Changing a minibinder against a bacterial DUF4160 protein

A phenylalanine juts from one strand of the target, a bacterial DUF4160 domain-containing protein, and meets the N-terminal loop of an 81-residue minibinder. All structures and effects described here come from comparing computed models, and none is measured.

Target: MPTILNINGFRFVIWPSDHEPPHVHVFKGKGEAKVYIGSGEMAPSFVLIHDLTKREARQIWDIVAEHQNQLLNAWEGIHGNLDN

Starting binder: NYPGAASEELLLTREINGIVVNLYKITLSDGTEIYMVEFYPVDDEDDDDGDVHYLMIDDPEEFLQKTDSEIQKLINEFLNQ

Modelled complex:
Amino acid sequence: MPTILNINGFRFVIWPSDHEPPHVHVFKGKGEAKVYIGSGEMAPSFVLIHDLTKREARQIWDIVAEHQNQLLNAWEGIHGNLDN
Amino acid sequence: NYPGAASEELLLTREINGIVVNLYKITLSDGTEIYMVEFYPVDDEDDDDGDVHYLMIDDPEEFLQKTDSEIQKLINEFLNQ
């Protein structure tokens, strides 16, 4: 299971089969979010939220924004040009 | 409010069988514009610990033309997925 971060009970996962734009799946209990990671000039944005609270949505956004470079590096490591 | 939004414009609001349904045009801090359907039980309004559901859509004009019955069907399909 390609878990990239586990913070405050949220599991941040990048699937090898996923395609552009770079995004992360987030799980907590029955709750789920899909988040476009963004970039240095581009903020994260939610694609969907299912069974999370408004407080949890704010926490997830803050974590993705804070760890954006780490998540992008992980995305590139999984999906980027590794066969240089 | 939607996390990370620089601005939000409410395009549609309805209450269908005890569910509040909102369509927002959201402008992110980088100027990107997205359209988001938000829905939640009316009893959870103004409750930070209440559940919320978001779904990004591509075609806001198609959504604006939906009947209450069509919106209810979309909600049911989303919750059962």

That phenylalanine is target F46. Beside it, the binder's fourth strand pairs through backbone hydrogen bonds with target V47, I49 and L52, while an acidic binder loop faces the target helix bearing K54 and R55. Each step changes the running best, initially the starting binder, and is compared with it. Residues belong to the binder unless labelled as the target's.

The first step, D48E+H53N, is predicted to be harmless but brings no gain, so it is not kept. The longer E48 retains the salt bridge to target R58 and the backbone bond to target R55, losing the one to target K54. N53 only grazes target D51, where histidine rested.

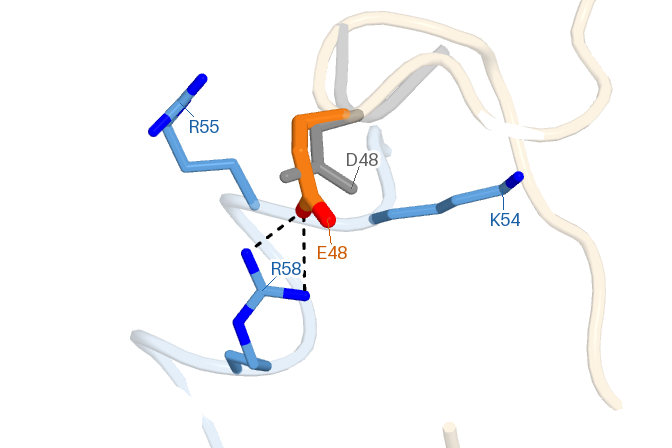
D48E near target K54, R55 and R58, with the old side chain gray, the new one orange and target residues blue. Throughout, dashed lines are the polar contacts of just the one model drawn; a bond that most other predictions lack is treated as absent in the text.

G4W+D48E+D49M is strongly disfavored by the calculation. The complex cannot be placed reliably, so its contacts are unknown. Since E48 was just tolerated, suspicion falls on the bulky tryptophan near target W61, or on removing the D49 charge that paired with target R55.

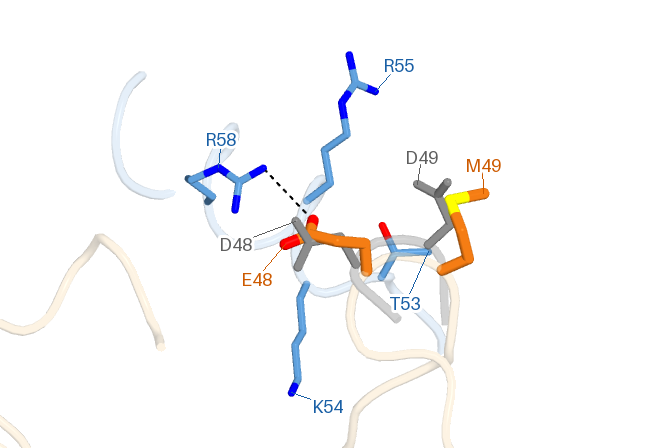
D48E and D49M with target T53, K54, R55 and R58.

With D49Q+M56Y, predicted affinity is far lower. Again the binding mode is uncertain. Glutamine cannot form the salt bridge to target R55, and a rigid tyrosine may not fit where flexible methionine lay against target Y36 and V47.

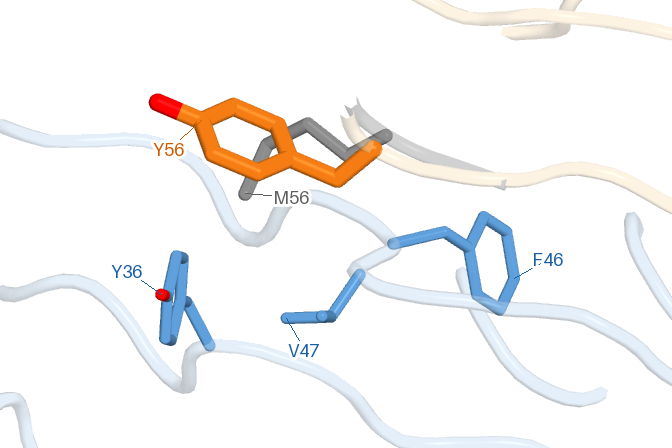
M56Y laid onto the earlier design's pose, with target Y36, F46 and V47.

D48E+D51H is predicted to be helpful and becomes the running best. On the fourth strand, binder D51 sat close to the target's own D51, one negative charge beside another. Histidine instead hydrogen-bonds to that aspartate and lies against target L52 and T53, while V52 gains a backbone bond to target D51. E48 loses its firm contacts, so relief of the repulsion is the likelier explanation.

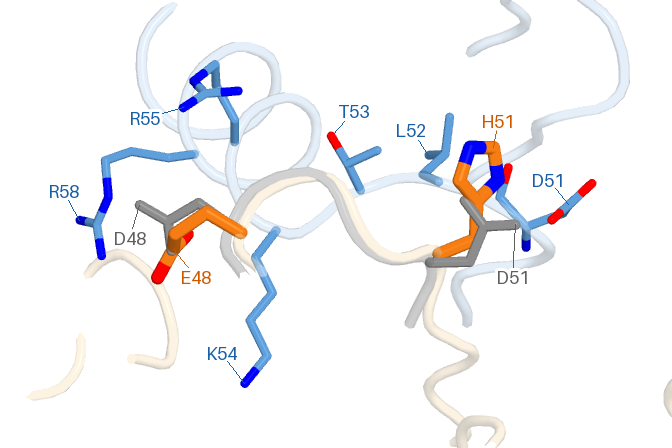
D48E and D51H with target D51 through R55, and R58.

For D30S+H51D, predicted affinity is much lower. Aspartate again faces target D51, and the histidine's contacts and the extra V52 bond vanish. This supports the repulsion argument, although S30 also loosens a loop contact with target M42.

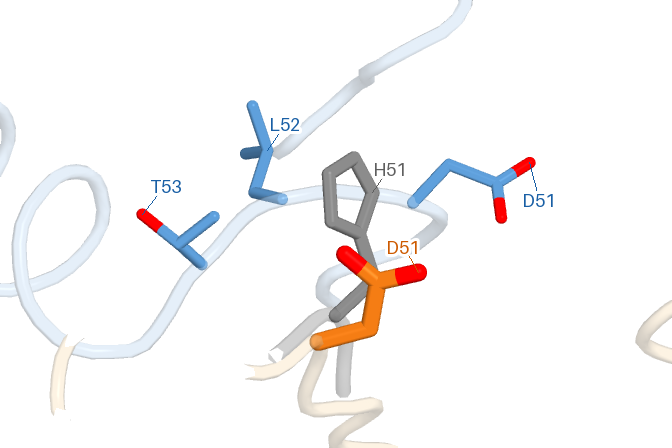
H51D with target D51, L52 and T53.

L12Q+M36I+M56R is disfavored by the calculation. R56 keeps the backbone bond and contact with target V47 but leaves target Y36, and a charge may suit this hydrophobic patch poorly. I36 only skims target F46. Position 12 is away from the interface, so any effect there would be indirect.

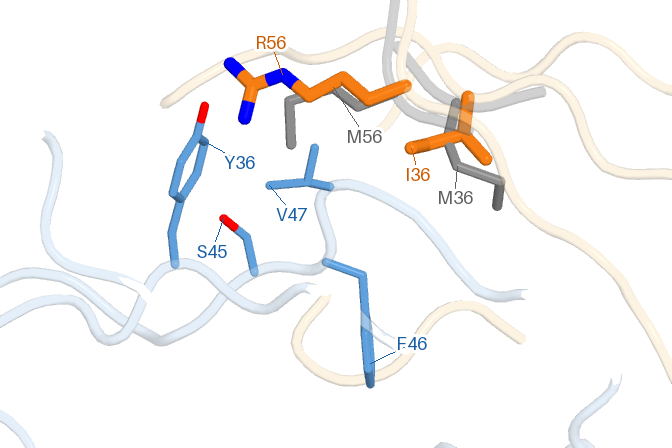
M56R and M36I with target Y36, S45, F46 and V47.

L28I+D30S+H51Q is predicted to be harmful. Glutamine still hydrogen-bonds to target D51 but no longer covers target L52 and T53, and V52 loses its extra bond. I28 settles against target S45 and S30 stays on target M42, so the thinner contact at position 51 is a plausible cause.

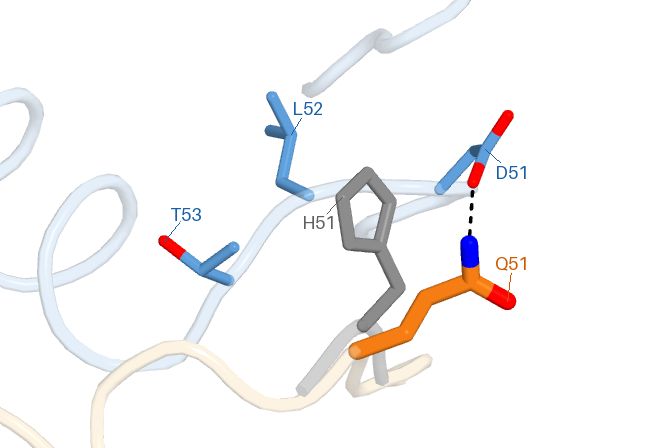
H51Q with target D51, L52 and T53.

D49N+V52A+Y54F gives lower predicted affinity. The strand still pairs with target I49 and L52, but N49 reduces the salt bridge with target R55 to a hydrogen bond, and H51 separates from target D51. E48 picks up a salt bridge to target R55, apparently without making up the difference.

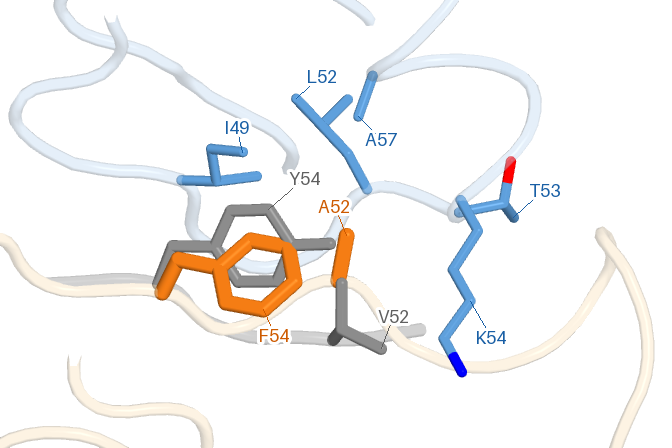
V52A and Y54F with target I49, L52, T53, K54 and A57.

S29P+H51I leaves predicted affinity about unchanged and is not adopted. Position 29 stays at the fringe of target A43. Isoleucine cannot hydrogen-bond through its side chain, yet it covers target D51, L52 and T53 as histidine did. Uncharged bulk may therefore matter more here than hydrogen bonds, though a new salt bridge from D46 to target K54 could be compensating.

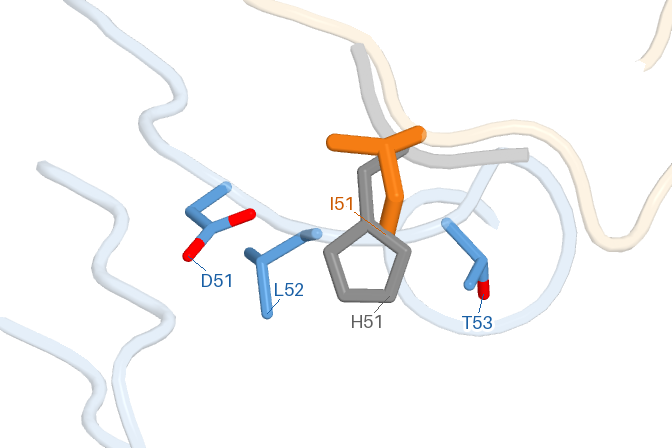
H51I with target D51, L52 and T53.

The calculation disfavors E48L+L79F. Both positions had only glancing contacts, near target T53 to R55 and target H50 respectively, and neither new side chain engages the target. The loss may be indirect, since H51 gives up its hydrogen bonds to target D51 and D30 leaves target M42.

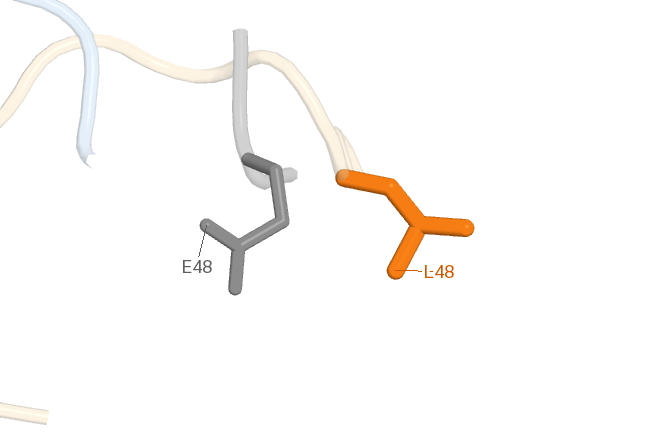
E48L with the old binder laid onto the new pose, where no target residue is near enough to draw.

P3I+E48T is predicted to be very harmful. Proline nestled among target F46, R58 and W61, with a backbone hydrogen bond to the tryptophan. Isoleucine loses that bond and the contact with target F46. T48 is as peripheral as the glutamate was, which suggests that proline's compact, rigid ring is the greater loss.

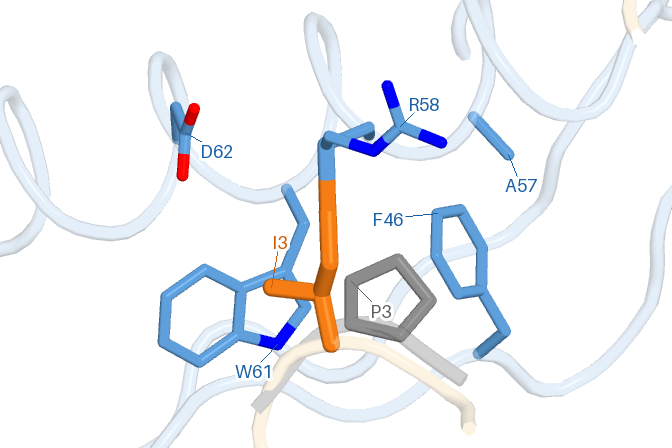
P3I with target F46, A57, R58, W61 and D62.

With E48Q+Y54R, predicted affinity is lower. Q48 gains a backbone bond to target R55, and R54 keeps both the backbone bond and the contact with target I49, so the contacts do not explain the result. Both changes make the binder more positive, which may be unwelcome near the target's basic helix.

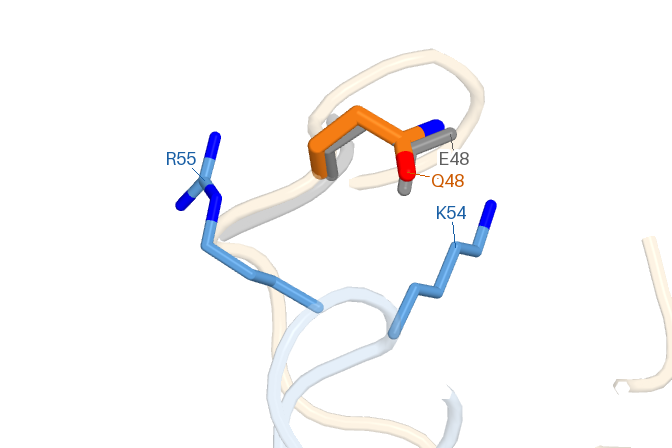
E48Q with target K54 and R55.

N1W+G4I+S29I is strongly disfavored by the calculation. W1 newly reaches target I49, K54 and A57, and I4 rests on target W61, while I29 drifts from target A43 and H51 loses its bond to the backbone of target D51. Added hydrophobic contact is not enough, perhaps because the loop needs glycine's flexibility at position 4.

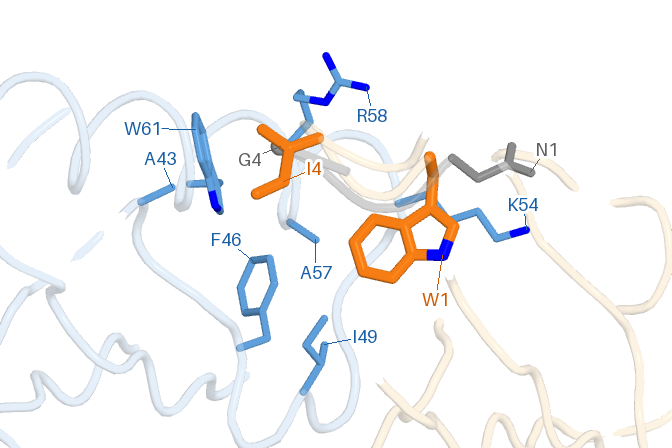
N1W and G4I with target A43, F46, I49, K54, A57, R58 and W61.

E38K+D49I is predicted to be harmful. K38 puts a positive charge beside target K54, and I49 trades the salt bridge with target R55 for a faint touch on target T53. Both fit the idea that this helix prefers acidic partners, even though D46 now pairs with target K54.

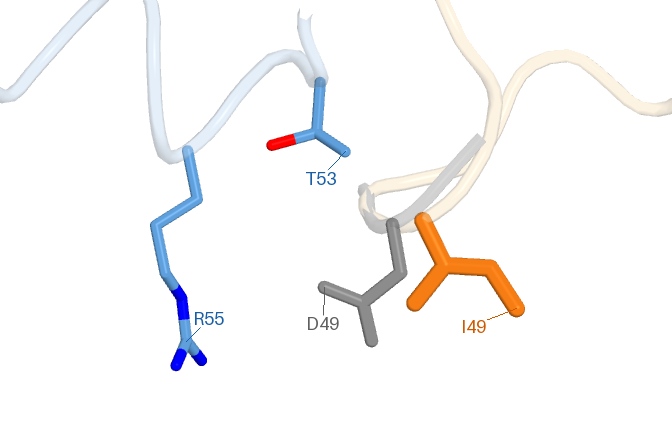
D49I with target T53 and R55.

Predicted affinity is far lower for V52E+M56S. The backbone bonds survive at both positions, but serine is too short to cover target Y36 and V47. E52 lies against target K54 without forming a salt bridge, and H51 slips off target T53. Strand pairing seems to need hydrophobic side chains backing it.

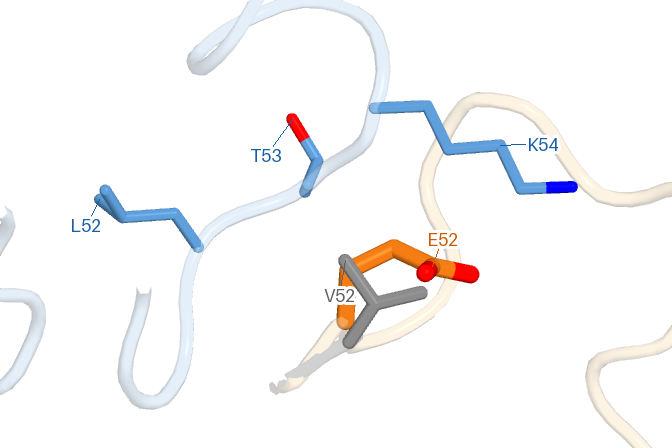
V52E with target L52, T53 and K54.

N1S+V42A+H53N is favored by the calculation and becomes the running best. Positions 1 and 42 make no lasting contact before or after. N53 keeps the hydrogen bond to the backbone of target D51 while shedding histidine's contact with the surface of target H50 and D51. These contacts offer no clear reason for the gain, and H53N brought none in the first step's combination.

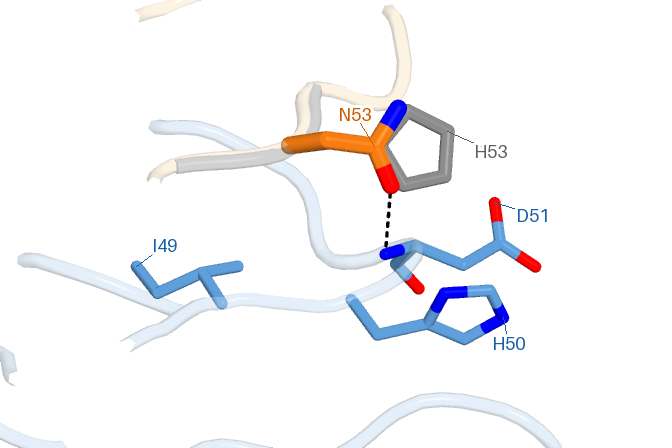
H53N with target I49, H50 and D51.

Y2W+G4N+F78V is predicted to be very harmful. W2 still touches target F46 but cannot reproduce tyrosine's hydrogen bond to its backbone, and P3 loses contact with that residue. N4 leans on target W61. On the second helix, the small V78 gives up most of phenylalanine's contact with target L48 and H50. Any of the three could contribute.

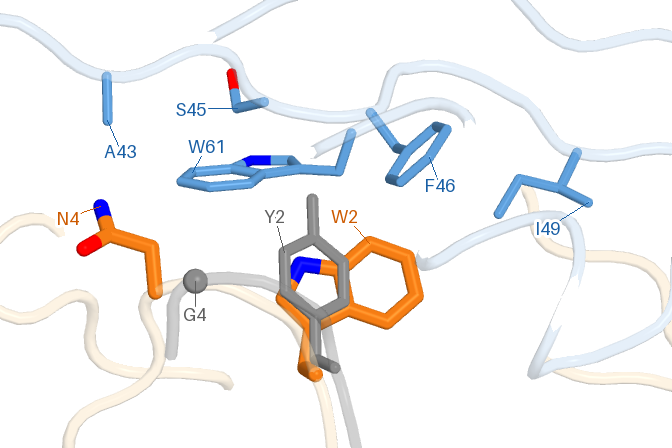
Y2W and G4N with target A43, S45, F46, I49 and W61.

L10V+M56R yields lower predicted affinity. This time R56 keeps the contacts with target Y36 and V47 and adds a hydrogen bond to target S45, so lost contact is not the explanation. Placing a charge against hydrophobic residues may be costly, or V10, which lies off the interface, may disturb the binder's fold.

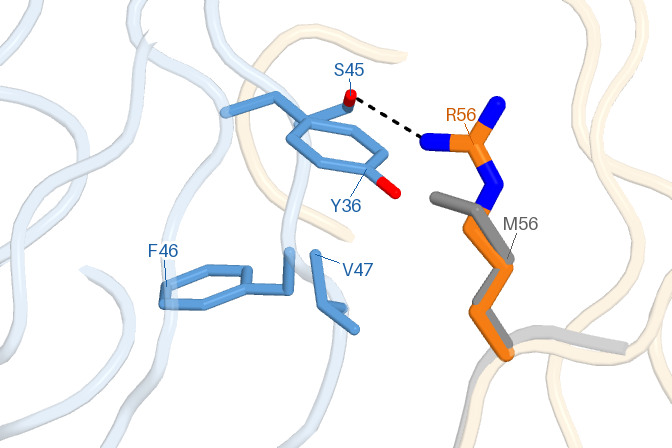
M56R with target Y36, S45, F46 and V47.

Y2Q+D43K is predicted to be helpful and becomes the running best. Glutamine preserves the hydrogen bond to the backbone of target F46 and lies against both target S45 and F46, so an aromatic ring appears unnecessary. K43 stays clear of the target. Elsewhere, M36 reaches target V47, and E48 and G50 gain backbone bonds to target R55 and K54, while D30, E38 and V52 each lose a polar contact. The credit cannot be assigned to either change alone.

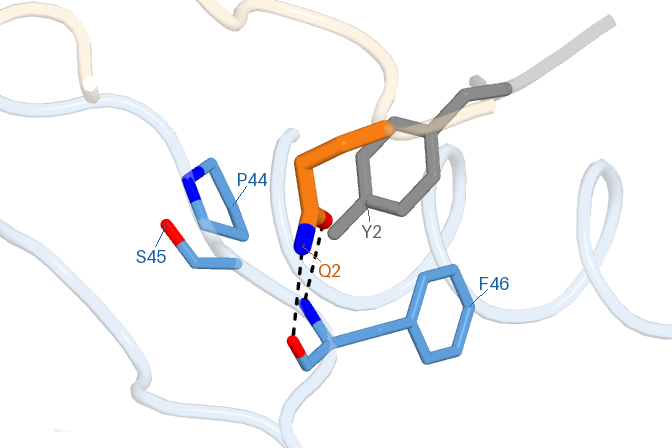
Y2Q with target P44, S45 and F46.

This design is the overall best, carrying N1S+Y2Q+V42A+D43K+D48E+D51H+H53N. Its interface is modelled with confidence, and its predicted affinity is far higher than that of the starting binder.

Final binder: SQPGAASEELLLTREINGIVVNLYKITLSDGTEIYMVEFYPAKDEDDEDGHVNYLMIDDPEEFLQKTDSEIQKLINEFLNQ

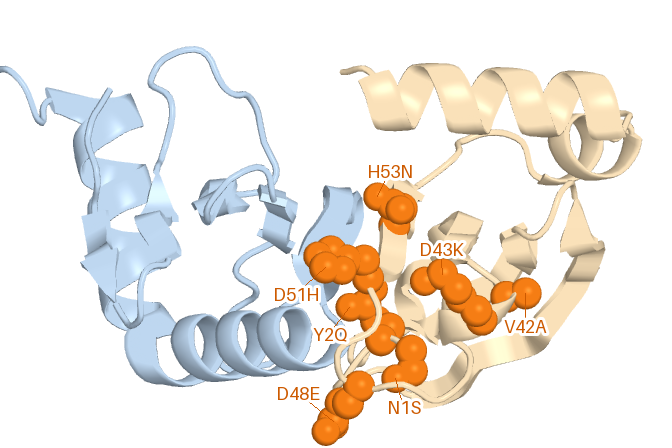
The final complex, with the target pale blue, the binder pale orange and side chains that differ from the start as orange spheres.

Although every step combines changes, the predictions consistently favor a binder strand paired with target V47, I49 and L52 and backed by hydrophobic side chains: V52, Y54 and especially M56. Position 51, facing the target's aspartate, does best with histidine or isoleucine, which also cover target L52 and T53, and poorly with another aspartate. Near target K54 and R55, the predictions favor acidic residues at positions 48 and 49 and no lysine at 38.

Around target F46 and W61, they favor a side chain at position 2 that can hydrogen-bond to the target backbone, followed by proline and glycine. F78 supplies a large hydrophobic contact with target L48 and H50. The calculation disfavors variants that enlarge position 4, shrink position 78, replace M56 with a short, aromatic or charged residue, or remove the negative charge facing target R55.